# Fitting a minibinder to phosphoribosylglycinamide formyltransferase

A leucine sits at the very end of the target's chain, a greasy side chain at a site otherwise rich in aspartate and glutamate. The target is phosphoribosylglycinamide formyltransferase from Actinomycetes, possibly just one domain of it, and the binder is a helical protein of 65 residues.

Target sequence: MPHPIAFDDDDPLLGRVRTIALALPDATEVVAHGRPTFRCGKMFGTYGGSVKGGERHDQSVLFIPDDAERDALVDDPRFFLPAYVGVYGWLGLLLDKKTDWDEVAELLDASYRHVAPKKSLAKLPPL

Starting binder: SARERIRRMVELFLEGRYDELLEYFKELIRAGEGKVAISRAFRFLRRGEREDPEAIAAKARALLQ

Predicted complex (target, then binder):
């Protein structure tokens, strides 16, 4: 059975996430389990997720944090531990009209760098 | 201010005090103000620590100007 669609294509928060994620080299969008996923071969982002054993957050962005940063971010109530990918170290960030989009861009860039092949990474500016 | 906090993070990085840098970052995130700038600075210094400390040190010293 296909998953029900859990996003609105006209959601302006999704639009902001797409703009950021798809600007990264060789990034693509694939809908999986009813949610937009962002990939460079492997997945580095998802729009929307659920807390493990709990609440849906359809307006959120899931990402792979730096391991040391993860320890700090779990103390921030804007973040949550998502179902499924959470066991692999992913976090979710709640999005709303007051979202700091520079923060989202930095988190997705870092997540992308976890999965992108050297060929794609070479297209980004160096540190 | 976020600028002063970033300066302290850079000082810890330049002195090689990476465990203290991590603890300071955790305190700053818990405090709440300037989280994006603080996270960006930490992420930048973490990459330098792992990849190219000398290149990052040159850029970090410029931030202290």

All structures and binding changes here are computed predictions, and none has been measured. Each step edits the template, meaning the best design so far. The first template is the starting binder, which cannot be placed on the target with confidence. Below, residues numbered up to 65 are the binder's, and those from 66 upward are the target's.

## Helix 2 and the target's tail

Step 1 combines L22A in helix 2 with G34N in a loop, with no reliable earlier contacts to go on. Against the template, the pair likely wins on binding, and it is kept. A22 grazes the target's A68, while N34 has no lasting partner. A smaller residue at 22 may let the helix approach, but neither edit is tested alone.

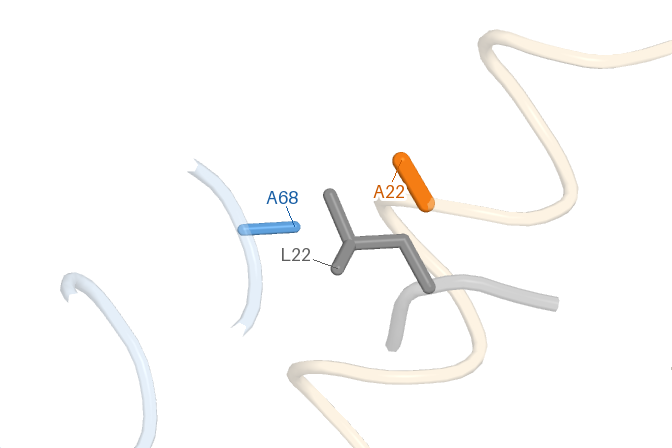
L22A beside target A68, with the old side chain in gray, the new one in orange and the target's residues in blue. These views use one predicted model apiece and draw its polar contacts as dashes; some don't hold up in repeat predictions, and the text doesn't count them.

Step 2 tries K26R and D52L. K26 lies against A68 and A72 and forms a salt bridge with D71, while loop residue D52 brushes the terminal leucine, L127. Following these edits, the target is predicted to be bound far worse, so the template stays. The variant has no dependable placement, leaving no contacts to explain the loss.

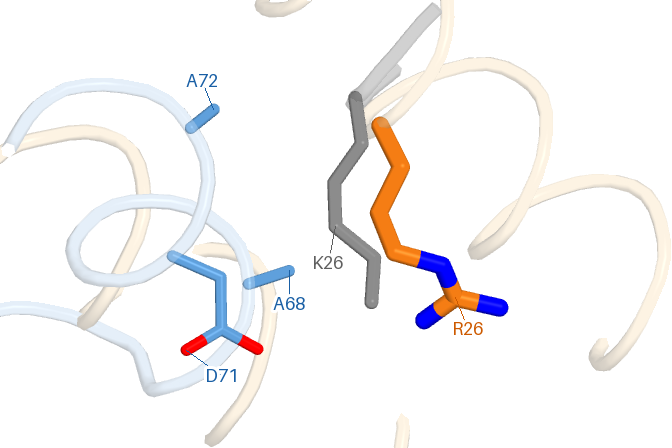
K26R laid onto the template's pose, near target A68, D71 and A72.

Step 3 makes V36T in helix 3 and I56Y in helix 4. V36 skims R78, D100 and E103, and I56 rests on L127. This variant should bind far more tightly, and it becomes the template. T36 lightly meets D100. Y56 holds L127, now joined by F44, while R47 leaves that leucine and K59 loses a hydrogen bond to its backbone. Aromatic rings may cradle the leucine better, and a hydroxyl may suit the acidic patch, though their shares cannot be separated.

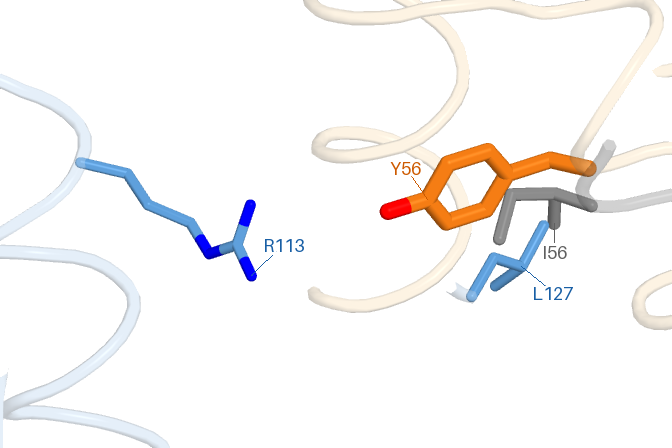
I56Y with target R113 and L127.

Step 4 pairs V10A with I29V. V10, in helix 1, has no regular contact with the target, whereas I29 sits on A72 and L73. The pair likely loses on binding and is dropped. V29 reaches only A72. R50 gains a salt bridge to D66, but F25 leaves A68, K35 leaves D76 and F42 leaves D66. Trimming either side chain could loosen the fit, with V10A perhaps acting through the binder's own fold.

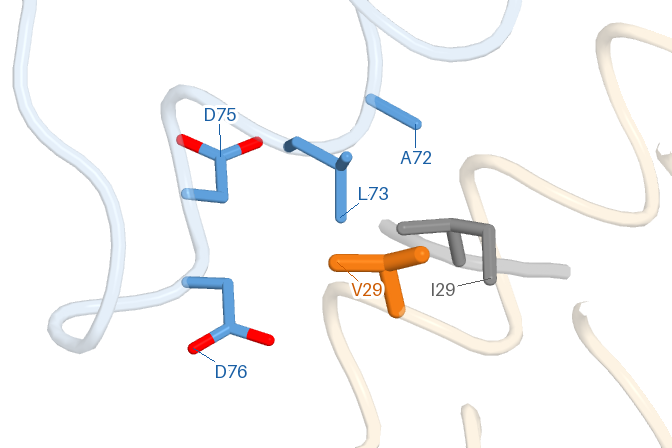
I29V among target A72, L73, D75 and D76.

## The charged edges

Step 5 replaces two lysines with K35S and K59E. K35 forms a salt bridge with D76, and K59 leans on L127. The target is expected to be bound less well than by the template, which stands. S35 gives up the bridge, E59 only grazes L127, and F25, K26 and F42 lose some packing. Removing positive charge opposite an acidic surface is a plausible cause.

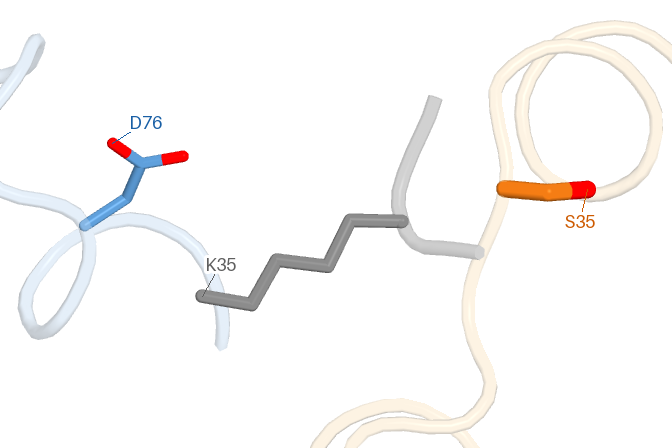
K35S near target D76.

Step 6 brings R46H, R50S, E51Y and Y56L. R46 pairs with D66, R50 hydrogen-bonds to H114, E51 pairs with R113, and Y56 covers L127. The variant should bind far less tightly and is discarded. It cannot be reliably positioned, probably because so many anchors change at once.

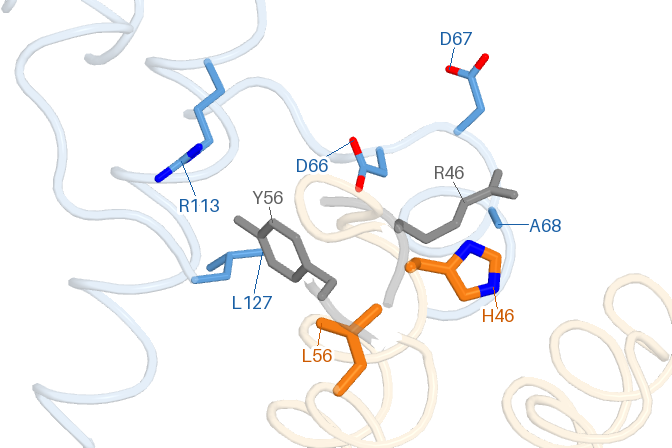
R46H and Y56L with target D66, D67, A68, R113 and L127.

Step 7 tries M9L, I29V, S39G and A62E. I29 contacts A72 and L73, S39 brushes E69, and the other two have no stable target partner. Against the template, the set likely wins on binding, and all four edits carry forward. V29 keeps A72 and L73, while L9, G39 and E62 make no lasting contact. Helix 2 trades partners: F25 moves from A68 to A72, K26 releases A68 and D71, and R30 gains a salt bridge to D75. That rearrangement may explain the gain. Since I29V also appears in step 4, its company seems to matter.

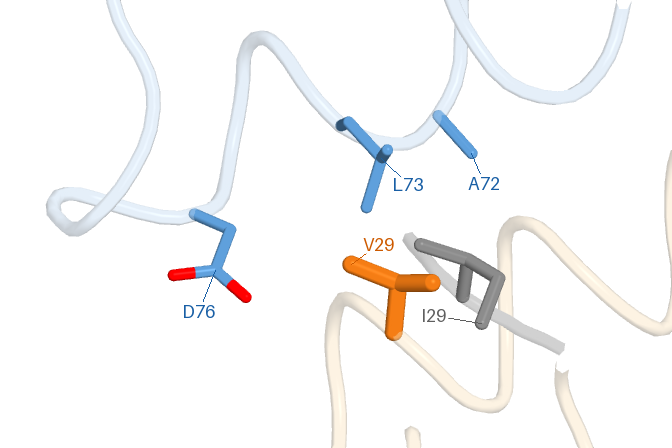
I29V with target A72, L73 and D76.

Step 8 makes R30L and R47Q. R30 lies along D75 and pairs with its charge, while R47 presses against the similarly positive R113. The target is predicted to be bound far worse, and neither edit stays. L30 just reaches A72, Q47 remains on R113, and F25, T36 and F42 shed contacts. Losing the D75 bridge may outweigh any relief from repulsion.

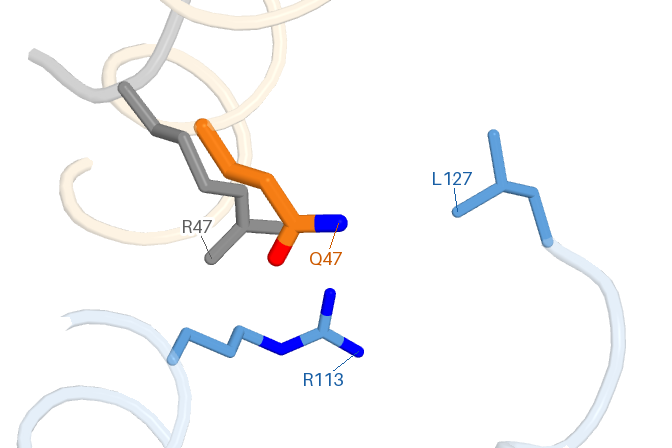
R47Q beside target R113 and L127.

## The aromatic contacts and the nearby loop

Step 9 tests F42V and F44L in helix 3. F42 covers A68 and E69, and F44 meets L127. The variant should bind far less tightly, so the template is unchanged. Neither new side chain holds on to the target. Y56 also loses L127, and the helix 3 arginines shuffle their contacts. The smaller residues probably cannot span the gaps that the rings fill.

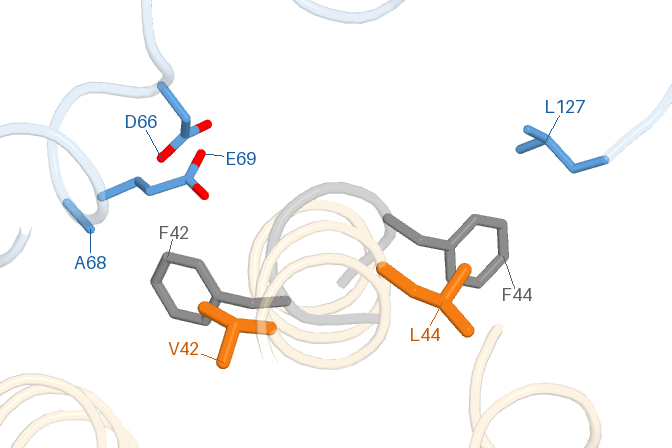
F42V and F44L with target D66, A68, E69 and L127.

Step 10 combines A2E in helix 1 with K35T in the loop. Neither old residue has a persistent target contact, as K35 no longer bridges to D76 in this template. The pair likely wins on binding and is adopted. E2 and T35 do not engage the target either, so the contacts leave this gain unexplained.

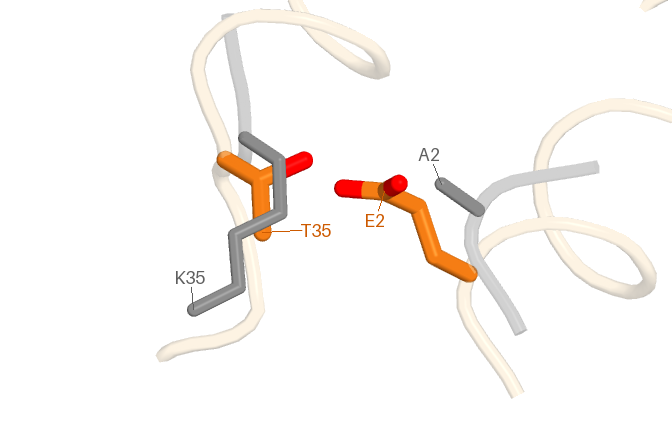
A2E and K35T, with no target residue near enough to draw.

Step 11 tries F25L and R43F. F25 rests on E69 and A72, while R43 lies against E69 and L107 and forms a salt bridge with the former. The target is expected to be bound far worse, and the edits are set aside. No trustworthy pose emerges. Phenylalanine cannot answer E69's charge, which may matter, but F25L could contribute too.

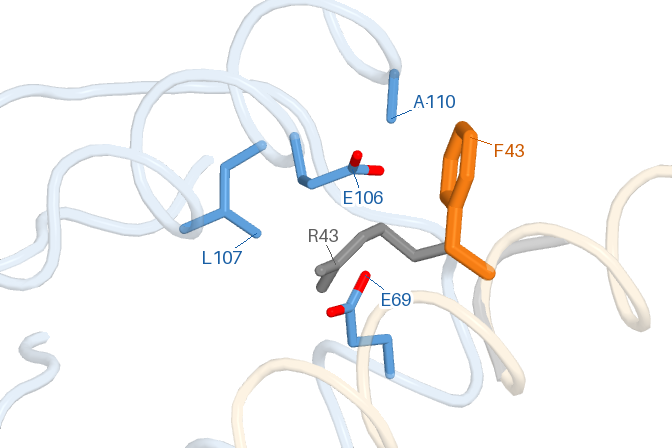
R43F laid onto the template's pose, near target E69, E106, L107 and A110.

Step 12 makes R30H and F42Y, changing the partner of D75 and the ring over A68 and E69. This variant should bind less tightly and is not kept. H30 offers D75 a hydrogen bond in place of the salt bridge. Y42 only skims D66, A68 and E69, and R46 no longer nestles against D66. Weaker charge pairing, an awkward extra hydroxyl or both could be responsible.

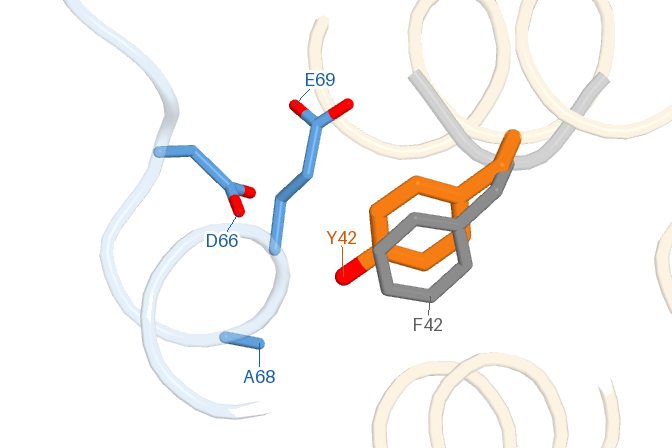
F42Y beside target D66, A68 and E69.

## Along helix 3

Step 13 pairs F25L with R40H. F25 touches E69 and A72, and R40 forms a salt bridge with E106. The pair likely loses heavily on binding, so the template holds. L25 retains only E69. H40 hydrogen-bonds to D100 and E106 and fits against D102 and E103, but T36 loses its own bond to D100. The new contacts, including some gained elsewhere, apparently do not make up for those surrendered.

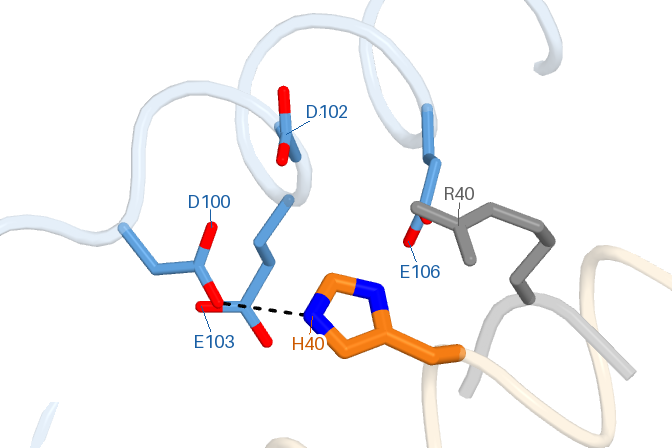
R40H among target D100, D102, E103 and E106.

Step 14 tests R46K and R47E. R46 bridges to D66 and D67, and R47 sits against R113. Following these edits, the target is predicted to be bound far worse, and both are dropped. K46 settles on A68 without those bridges, and E47 grazes L127 instead of pairing with R113. F44 and Y56 both lose L127. Lysine may be a poor substitute for arginine's broad, forked tip, though the charge reversal could also upset the fit.

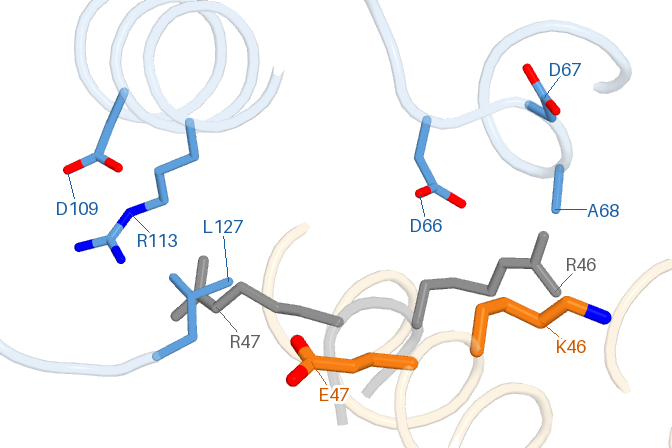
R46K and R47E with target D66, D67, A68, R113 and L127.

Step 15 brings F42V and Y56R, replacing the ring on A68 and E69 and a ring on L127. The variant should bind far less tightly, and the template remains. The binder shifts, V42 hardly reaches E69, R56 finds no stable partner and F44 loses L127. As in step 9, the rings appear to help seat the binder.

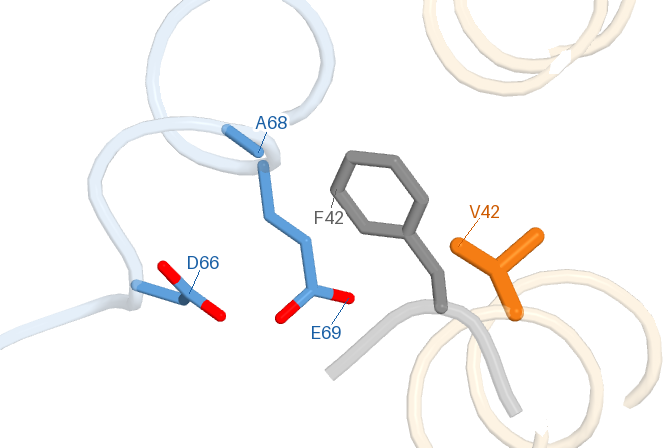
F42V near target D66, A68 and E69.

## The turn between helices 2 and 3

Step 16 makes V29A and T36P. V29 fits against A72, L73 and D76, while T36 hydrogen-bonds to D100 and also meets D102 and E103. The pair likely loses on binding by a wide margin and is discarded. A29 keeps only A72, P36 disengages, and the bridge from R30 to D75 breaks. Alanine may be too short, and proline has neither a hydroxyl nor a backbone NH to donate a hydrogen bond.

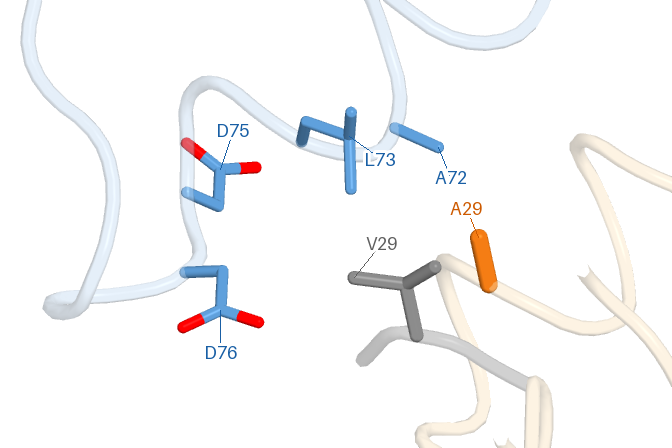
V29A with target A72, L73, D75 and D76.

Step 17 combines V29I, G32P, T35K and T36V. V29 and T36 have the contacts just described, and loop residues G32 and T35 have no consistent ones. The target is expected to be bound far worse, so the template stays. I29 touches only A72, P32 has no partner, and V36 meets D100 and E103 without a hydrogen bond. K35 regains D76 and K26 regains D71, but R30 loses D75. Helix 2 thus returns toward its contacts before step 7, which, along with the missing hydroxyl, may account for the loss.

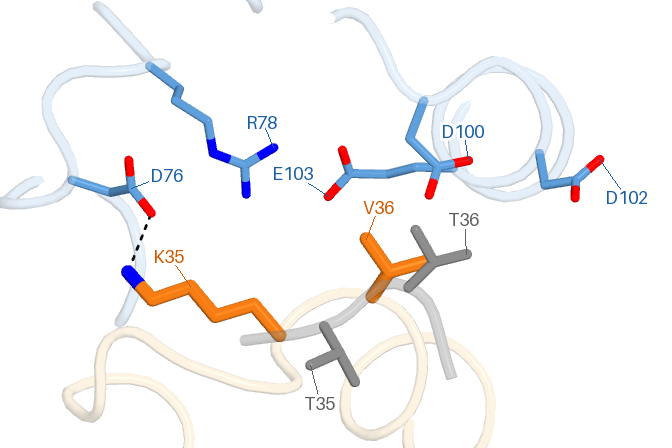
T36V and T35K with target D76, R78, D100, D102 and E103.

## The whole interface

The best design is the template from step 10, carrying A2E, M9L, L22A, I29V, G34N, K35T, V36T, S39G, I56Y and A62E. Its interface is modelled with confidence, and it is predicted to bind far better than the starting binder.

Final binder: SERERIRRLVELFLEGRYDELAEYFKELVRAGENTTAIGRAFRFLRRGEREDPEAYAAKARELLQ

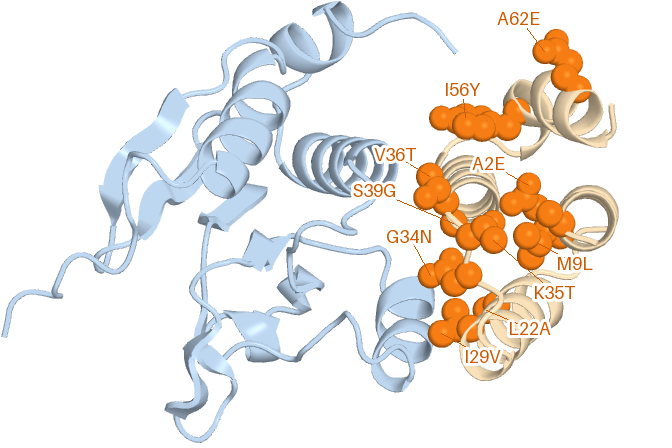
The final complex, with the target in pale blue, the binder in pale orange and the side chains that differ from the start as orange spheres.

The predictions favor arginines that reach particular target acids: R30 to D75, R40 to E106, R43 to E69, R46 to D66 and D67, and R50 to D66. Placement seems to matter more than net charge, since the additions of E2 and E62 both come in improved designs. R47 also stays, despite facing R113.

They also favor aromatic rings, with F25 and F42 over the target's A68, E69 and A72, and F44 and Y56 around L127. A medium-sized hydrophobic residue at 29 fits against A72 and L73, K26 adds packing on A72, and a small hydrogen-bond donor at 36 suits D100.

Because every step changes several residues, these preferences remain inferences. With that caution, the predictions argue against swapping the rings for smaller aliphatic side chains, removing the hydroxyl at 36, or replacing the interface arginines, even with lysine or histidine.